The target is tRNA (adenine(22)-N(1))-methyltransferase from Megamonas.

Target sequence: MLGSRLKTVADFVPPKSIIADIGTDHGYLPIELIKSGKCPKAIAGDVNEGPYLAAKRSVRDAGLLSKIDIRLGSGLSILQKNEVDIAIFCGMGGNLIRQLLIDEPDIVNSLKGLILQPQQGYSALRHYLYEINWHIADEAIAKEDGRIYQIIYAVPGKADMPSEIEFEIGPILNSKRPPLFAEMVNEFITKANRSLKGMNKSEKARASQHYVDLQNYVQKLEALL

Starting minibinder: MKRKPKRVFKEGDRYFAEYPDGRIYEVAPVIGYEDDNDEIVVDEEFDADEDAEPNEELERRRR

The predicted pose of the binder on its target:
């Protein structure tokens, strides 16, 4: 049974999609997608042998080796062009996800969508999507074990550029204002204010452009509430 | 349970924390800064073990 984080990811998967679960967590997501009838087949992969073998065991125990192909390799390099509709990246840093997309542009260009759950590095990841003429079609917030997670659904095609703050907190999250939105923004503000408090103890830090930028960042976040 | 990093460093505009076990985690710019001793300081409440993933690519490069 999926926790709320991966269940929210699963909810974004279009019916009858073939998916790749990059950096799989024991194959739990593709197992659920196949069992629920949402996907006819899936690929799951990891660059590390341990997680690869763990996923293979989970899929075997579920009786789904004929429908879920487990692969060892880095990022999208485990795929061929047009082999899947949707690539899914969960539980990774946003800059790692960005790099894995950079590494395989031809594979990315063959996809119909990306479902992303970065652990951090939100702005760099979102900005990159718009740089490569993709855009964010939908977003959601999940809460699991006291932690808030952003889930991003991106598709090919140009769209209007989000504001700078929206790269951090999500353009669709900003427009939809789901119940957890204010809590998420307040967590960002709390973190930034803690850093500003520390910087105030340092002449170099207080005089820096970074200090000014962080003050402006907090003001922009506060304006969203 | 919060471990202190062995060191904190910068590559370009990105901040990183290296731990005694050799793991390297990225620290968001919002919580990293340079102090009066030219040392990079990270928010006391940051817990890389619970809040982030290791950056294996950077760990390999640093060898």
């Amino acid at each position: 049974m999926l926790g709320s984080r991966l269940k929210t990811v699963a909810d974004f998967v279009p019916p009858k999609s073939i998916i790749a679960d990059i950096g799989t967590d024991h194959g739990y997501l593709p197992i659920e997608l196949i069992k629920s009838g949402k996907c006819p087949k899936a690929i799951a992969g990891d660059v590390n042998e341990g997680p690869y073998l763990a996923a293979k065991r989970s899929v075997r125990d579920a009786g789904l080796l004929s429908k879920i192909d487990i692969r060892l390799g880095s990022g999208l390099s485990i795929l061929q062009k047009n082999e899947v509709d949707i690539a899914i990246f969960c539980g990774m840093g946003g800059n790692l996800i960005r790099q894995l997309l950079i590494d395989e542009p031809d594979i990315v260009n063959s996809l119909k969508g990306l479902i992303l759950q970065p652990q951090q590095g939100y702005s760099a990841l979102r900005h990159y999507l718009y740089e490569i003429n993709w855009h964010i079609a939908d977003e959601a917030i999940a809460k699991e074990d006291g932690r808030i997670y952003q889930i991003i659904y991106a598709v090919p095609g140009k769209a209007d550029m989000p504001s700078e703050i929206e790269f951090e907190i999500g353009p669709i999250l900003n427009s939809k204002r789901p119940p957890l939105f204010a809590e998420m923004v307040n967590e960002f503000i709390t973190k930034a204010n803690r850093s500003l408090k520390g910087m105030n103890k340092s002449e170099k830090a207080r005089a820096s452009q970074h200090y000014v930028d962080l003050q402006n960042y907090v003001q922009k976040l506060e304006a969203l509430l | 349970m919060k471990r202190k990093p062995k060191r904190v460093f910068k590559e370009g505009d990105r901040y990183f924390a290296e731990y005694p076990d050799g793991r390297i985690y990225e620290v968001a710019p919002v919580i990293g800064y340079e102090d009066d001793n030219d040392e990079i300081v990270v928010d006391e409440e940051f817990d890389a073990d619970e809040d982030a993933e290791p950056n294996e690519e950077l760990e390999r490069r640093r060898r």

All structures and binding effects described here come from prediction, not measurement.

## Glu26Lys

Glu26, on the binder's third strand, rests against the target's Asn95 and hydrogen-bonds to it. With Glu26Lys, the variant underperforms the starting design in silico. Its placement on the target is uncertain, perhaps because lysine cannot accept a hydrogen bond as glutamate does.

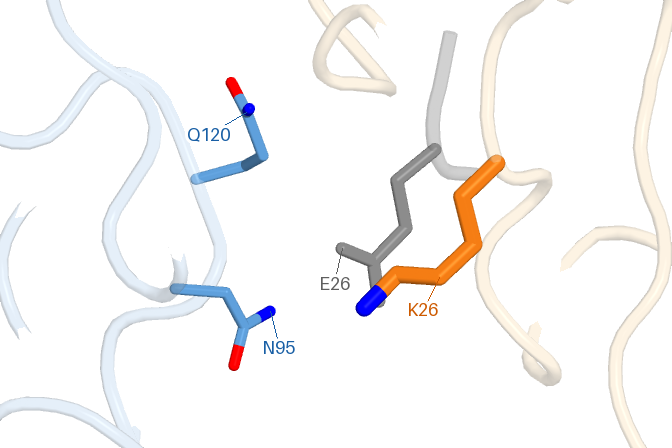
Glu26Lys near Asn95 and Gln120, with the old side chain gray, the new one orange and target residues blue. Dashes in these pictures mark polar contacts in a single prediction; only those that persist from model to model count as bonds in the text.

## Asp36Asn

Asp36Asn alters a binder loop residue that hydrogen-bonds to the target's Ser202 and the backbone of Glu203 and Lys204. The variant underperforms in silico and has no reliable pose. Asparagine is similar in size but neutral, and this cluster of donors probably prefers a charged acceptor.

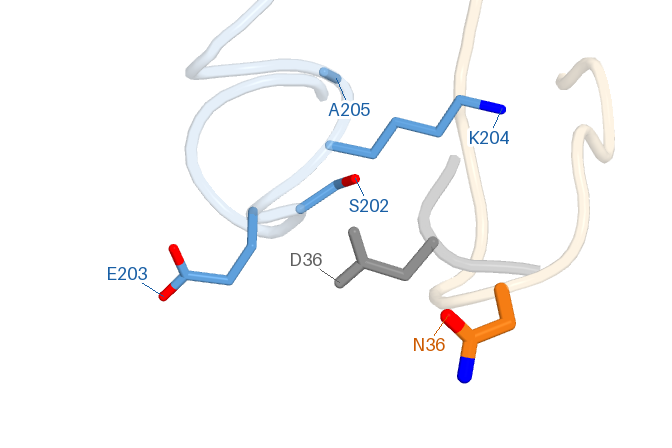
Asp36Asn overlaid on the earlier pose, beside target residues Ser202 to Ala205.

## Asp36Glu, Glu45Leu and Glu56Leu

Asp36Glu lengthens that same side chain, Glu45Leu replaces a loop residue lying against the target's Arg194, and Glu56Leu replaces a helix residue hydrogen-bonded to the target's Asn48. Together they underperform in silico, leaving the binding mode unresolved. Extra length at position 36 could disturb its hydrogen bonds, but either leucine might also be responsible.

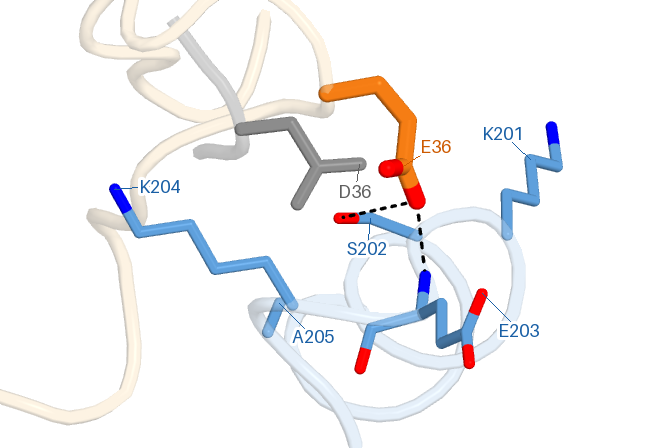
Asp36Glu beside target residues Lys201 to Ala205.

## Asp38Glu

The binder's Asp38, on the fifth strand, forms a salt bridge with the target's Lys204. Asp38Glu underperforms the incumbent, still the starting design, in silico. No dependable pose emerges. Since the charge is unchanged, the salt bridge may depend on aspartate's shorter reach.

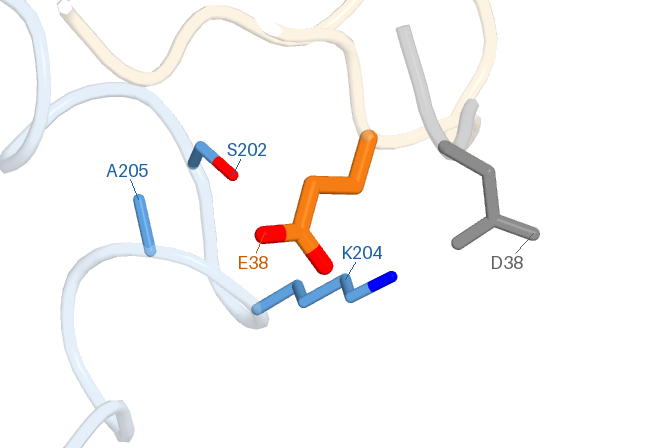
Asp38Glu overlaid on the earlier pose, near Ser202, Lys204 and Ala205.

## Val8Ala

Val8Ala trims a residue on the binder's first strand that has no lasting contact with the target. This variant outperforms in silico and becomes the incumbent. Alanine makes no steady contact either, so the interface does not explain the gain.

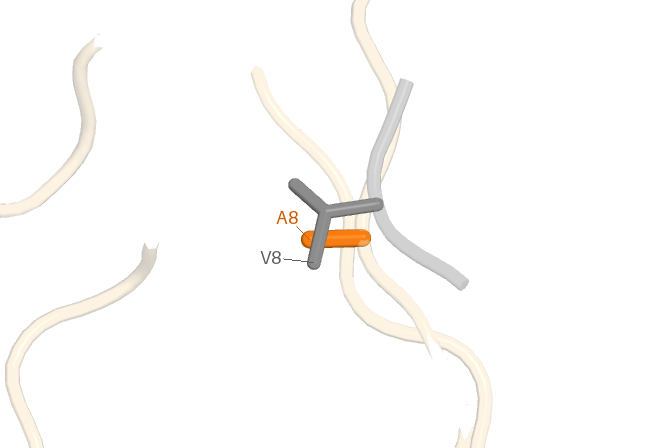
Val8Ala, with no target residue close enough to draw.

## Glu26Phe

Glu26Phe puts an aromatic ring in place of the binder's hydrogen-bond partner for the target's Asn95. In silico, the variant underperforms by a wide margin, and its pose is uncertain. Like lysine, phenylalanine lacks an acceptor, and its bulk may add to the cost.

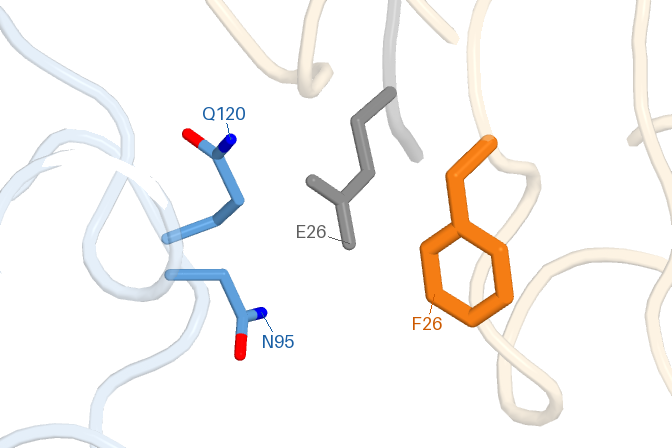
Glu26Phe near the target's Asn95 and Gln120.

## Glu50Arg

In the incumbent, the binder's loop residue Glu50 leans on the target's Arg147. Glu50Arg reverses its charge and performs about equally in silico, so it is not kept. Arginine also lies against Arg147 and forms a backbone hydrogen bond with it, suggesting that this contact does not require opposite charges.

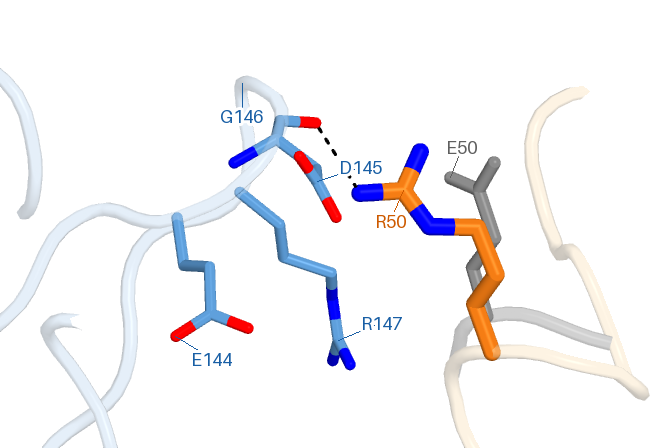
Glu50Arg beside target residues Glu144 to Arg147.

## Glu26Leu

Glu26Leu offers the target's Asn95 a medium-sized hydrophobic neighbor instead of a hydrogen bond. The result underperforms in silico, without a settled pose. Lysine, phenylalanine and leucine all lack glutamate's carboxylate, so its loss is the simplest shared explanation.

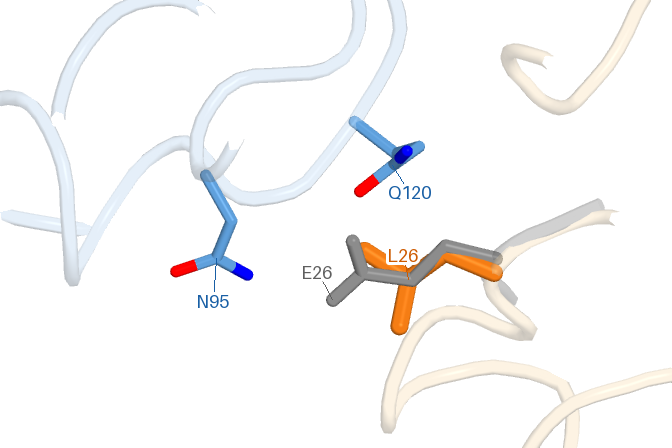
Glu26Leu overlaid on the earlier pose, near Asn95 and Gln120.

## Glu34Asp

Glu34, on the binder's fourth strand, lies along the target's Lys204 and forms a salt bridge with it. Shortening it with Glu34Asp produces a variant that underperforms badly in silico and cannot be placed reliably. Aspartate may fall short of the lysine. Together with Asp38Glu, this suggests that each acid beside Lys204 needs its own particular length.

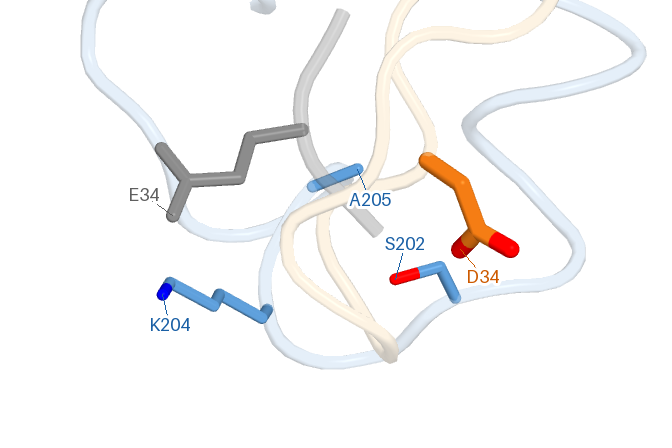
Glu34Asp overlaid on the earlier pose, near Ser202, Lys204 and Ala205.

## Arg14Ile, Tyr15Leu and Tyr33Phe

Arg14Ile and Tyr15Leu change second-strand binder residues that respectively touch the target's Asn95 and graze its His210. Tyr33Phe alters a ring that sits against the target's Gly198, Met199 and Ala205 and hydrogen-bonds to the Gly198 backbone. The combination underperforms in silico, with its pose in doubt. Losing the Tyr33 hydroxyl is a plausible cause, though it is not tested alone.

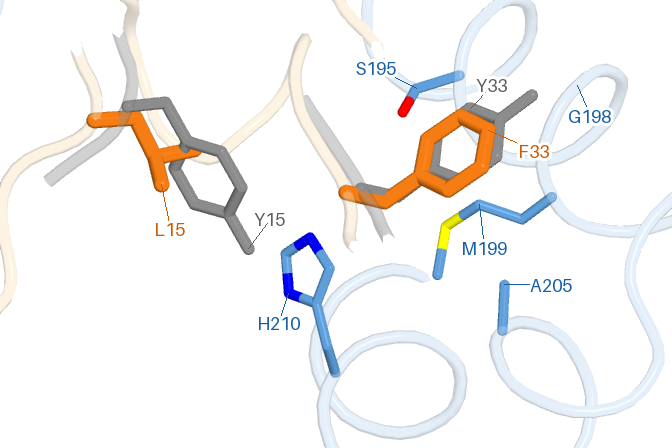
Tyr33Phe and Tyr15Leu with the target's Ser195, Gly198, Met199, Ala205 and His210.

## Tyr15Ser

Tyr15Ser shrinks the binder residue that only brushes the target's His210. The variant underperforms in silico and yields no trustworthy pose. So faint a contact hardly explains this; the ring may instead support the binder's own fold.

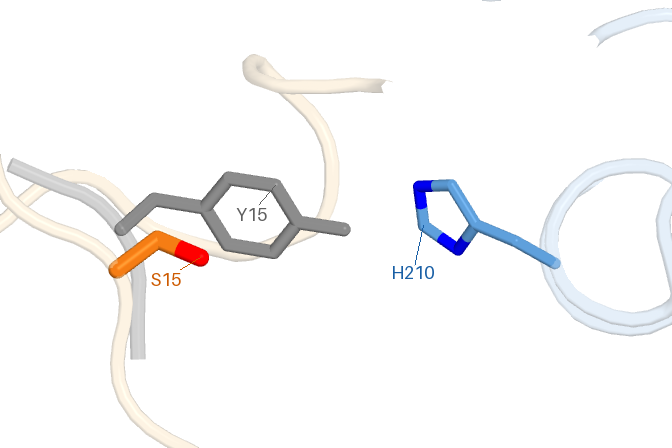
Tyr15Ser near the target's His210.

## Arg14Lys, Asp38Thr and Glu50Ser

Arg14Lys, Asp38Thr and Glu50Ser replace the binder's contacts with the target's Asn95, Lys204 and Arg147, respectively. This variant heavily underperforms the incumbent in silico, and its binding mode is unclear. Threonine cannot form the Lys204 salt bridge, which may matter, but the other edits could contribute.

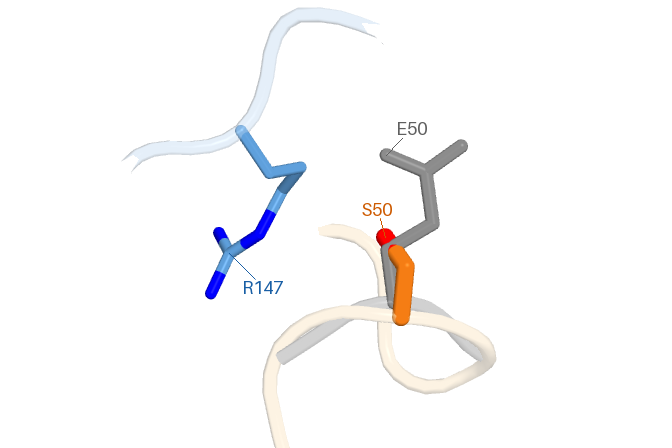
Glu50Ser overlaid on the earlier pose, beside Arg147.

## Gly32Ala

Gly32, on the binder's fourth strand, makes a backbone hydrogen bond to the target's His210. Gly32Ala outperforms in silico and joins Val8Ala in the incumbent. The hydrogen bond persists and no new contact appears. Alanine may help by restricting a flexible backbone to a shape that suits the target.

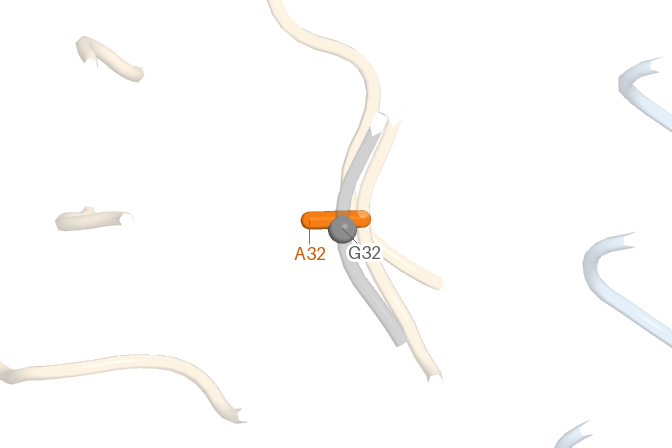
Gly32Ala, with no target residue close enough to draw.

## Glu50Arg with Ala32 present

Glu50Arg now meets an incumbent in which Glu50 has a backbone hydrogen bond to the target's Arg147. Here the edit outperforms in silico and is carried forward. Arg50 hydrogen-bonds to the backbone of the target's Asp145 and lies against Arg147 despite their like charges, while the binder's Asp47 gains a salt bridge to Arg147. These additions may outweigh the repulsion. The earlier tie shows that an edit's predicted value can depend on the surrounding sequence.

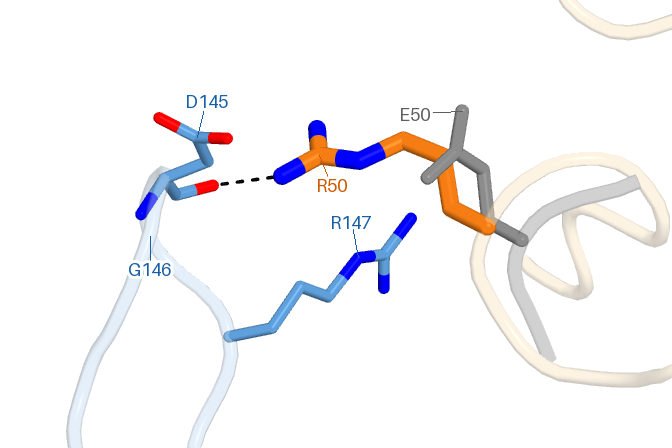
Glu50Arg beside the target's Asp145, Gly146 and Arg147.

## Arg14His, Glu26Lys and Glu45Asp

Arg14His and Glu26Lys replace two binder residues touching the target's Asn95, while Glu45Asp shortens one touching its Arg194. In silico, the trio underperforms severely. The pose shifts, and neither His14 nor Lys26 holds a steady target contact. Asp45 gains a salt bridge to Arg194 and Arg50 a backbone hydrogen bond to Arg147, but Asp47 loses its salt bridge and the binder's Glu53 leaves the target's Met92. Glu26Lys is a likely contributor, having already hurt on its own.

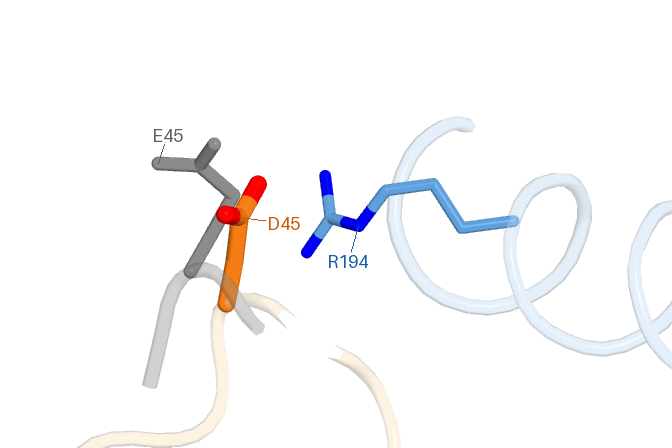
Glu45Asp beside the target's Arg194.

## Asp35Asn

Asp35Asn neutralizes a fourth-strand binder residue in marginal contact with the target's Ser202 and Lys204. The variant ties with the incumbent in silico and is not adopted. Asparagine keeps those light contacts, while the Asp47 salt bridge to Arg147 disappears. Neither that bridge nor the charge at position 35 seems essential.

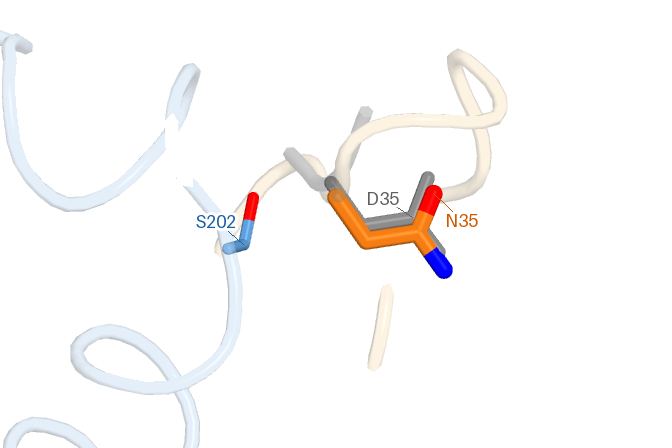
Asp35Asn near the target's Ser202.

## Tyr33Asp, Asp38Asn and Glu56Asp

Tyr33Asp removes the binder's ring from the target's Gly198, Met199 and Ala205. Asp38Asn neutralizes a salt-bridge partner of Lys204, and Glu56Asp shortens the residue bonded to the target's Asn48. The variant underperforms by a large margin in silico, with no credible pose. Putting a charge on a largely nonpolar patch and losing a salt bridge could both be costly, but the effects cannot be separated.

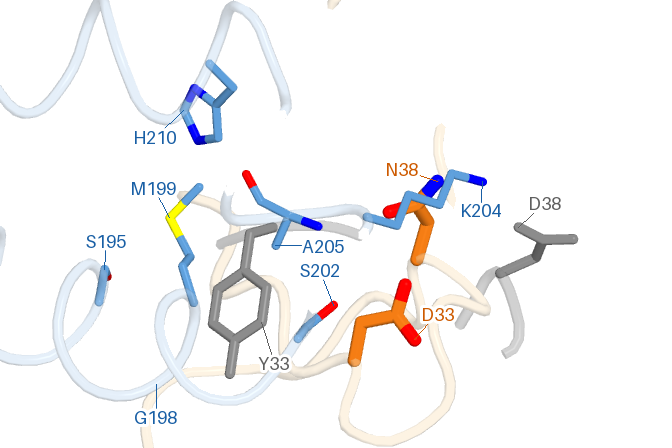
Tyr33Asp and Asp38Asn overlaid on the earlier pose, near target residues including Gly198, Met199, Lys204 and Ala205.

## Ile31Ala, Glu44Pro and Glu59Ala

Ile31Ala trims a binder loop residue resting on the target's Lys191. Glu44Pro, in a loop, and Glu59Ala, in the helix, change residues without persistent target contacts. The variant outperforms in silico and becomes the incumbent.

Ala31 just grazes the target's Ser195, while Pro44 and Ala59 still make no steady contact. Elsewhere, Arg50 gains a backbone hydrogen bond to the target's Gln120, and Glu53 settles against its Gly93 and bonds to the Asn95 backbone. Arg14 and Glu26 both lose contact with Asn95. Proline may stiffen its loop and help reposition the residues that follow, but no single edit can be credited.

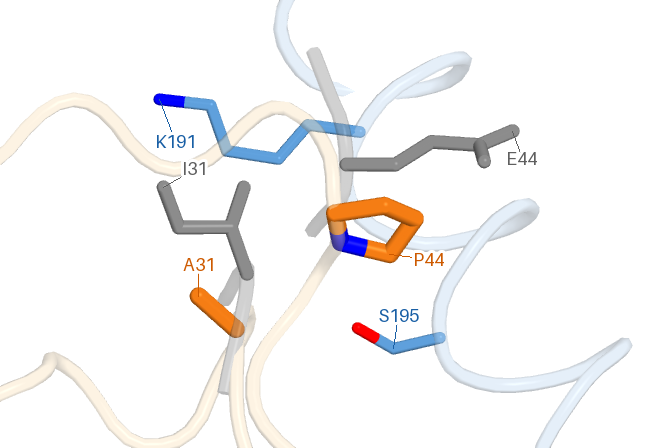
Ile31Ala and Glu44Pro, with the target's Lys191 and Ser195.

## What the predictions favor

The best design carries Val8Ala, Ile31Ala, Gly32Ala, Glu44Pro, Glu50Arg and Glu59Ala. It far outperforms the start in silico, and its interface is predicted with confidence.

Final sequence: MKRKPKRAFKEGDRYFAEYPDGRIYEVAPVAAYEDDNDEIVVDPEFDADRDAEPNEELARRRR

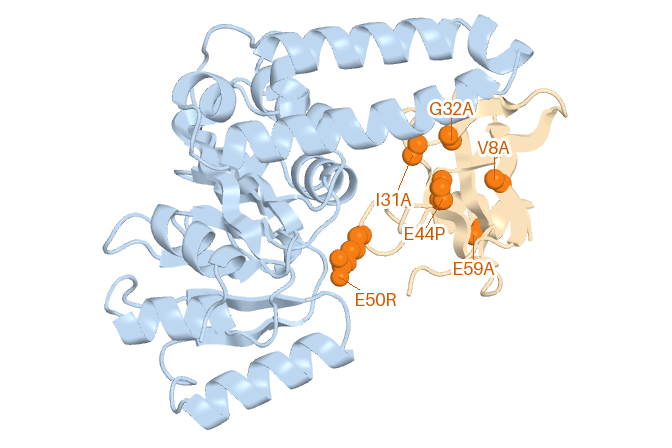
The final complex, with the target pale blue, the binder pale orange and side chains that differ from the start as orange spheres.

The modelled interface centers on binder residues 29 to 38. Pro29 and Ala32 make backbone hydrogen bonds to the target's His210, and Val30 makes one to Ser195 while fitting its hydrophobic side chain against Lys191, Ala192 and Leu214. Tyr33 provides a ring for Gly198, Met199 and Ala205, plus a hydrogen bond to the Gly198 backbone. Alanine is favored over glycine at position 32.

Around the target's Ser202 to Lys204, the predictions favor precisely sized acids: glutamate at 34 and aspartate at 36 and 38. Further along the binder, Asp43 and Glu45 meet the target's Arg194, Arg50 lies against Arg147, and Glu53 hydrogen-bonds to Asn95 and Leu96, although Asp43 and Glu53 are never edited.

The predictions argue against resizing or neutralizing the acids at 34, 36 and 38, and against shrinking Tyr15. Replacing Tyr33 also looks risky, though it is only tried alongside other edits. Glutamate remains the favored residue among those tried at 26, even though its Asn95 contact is absent from the final model.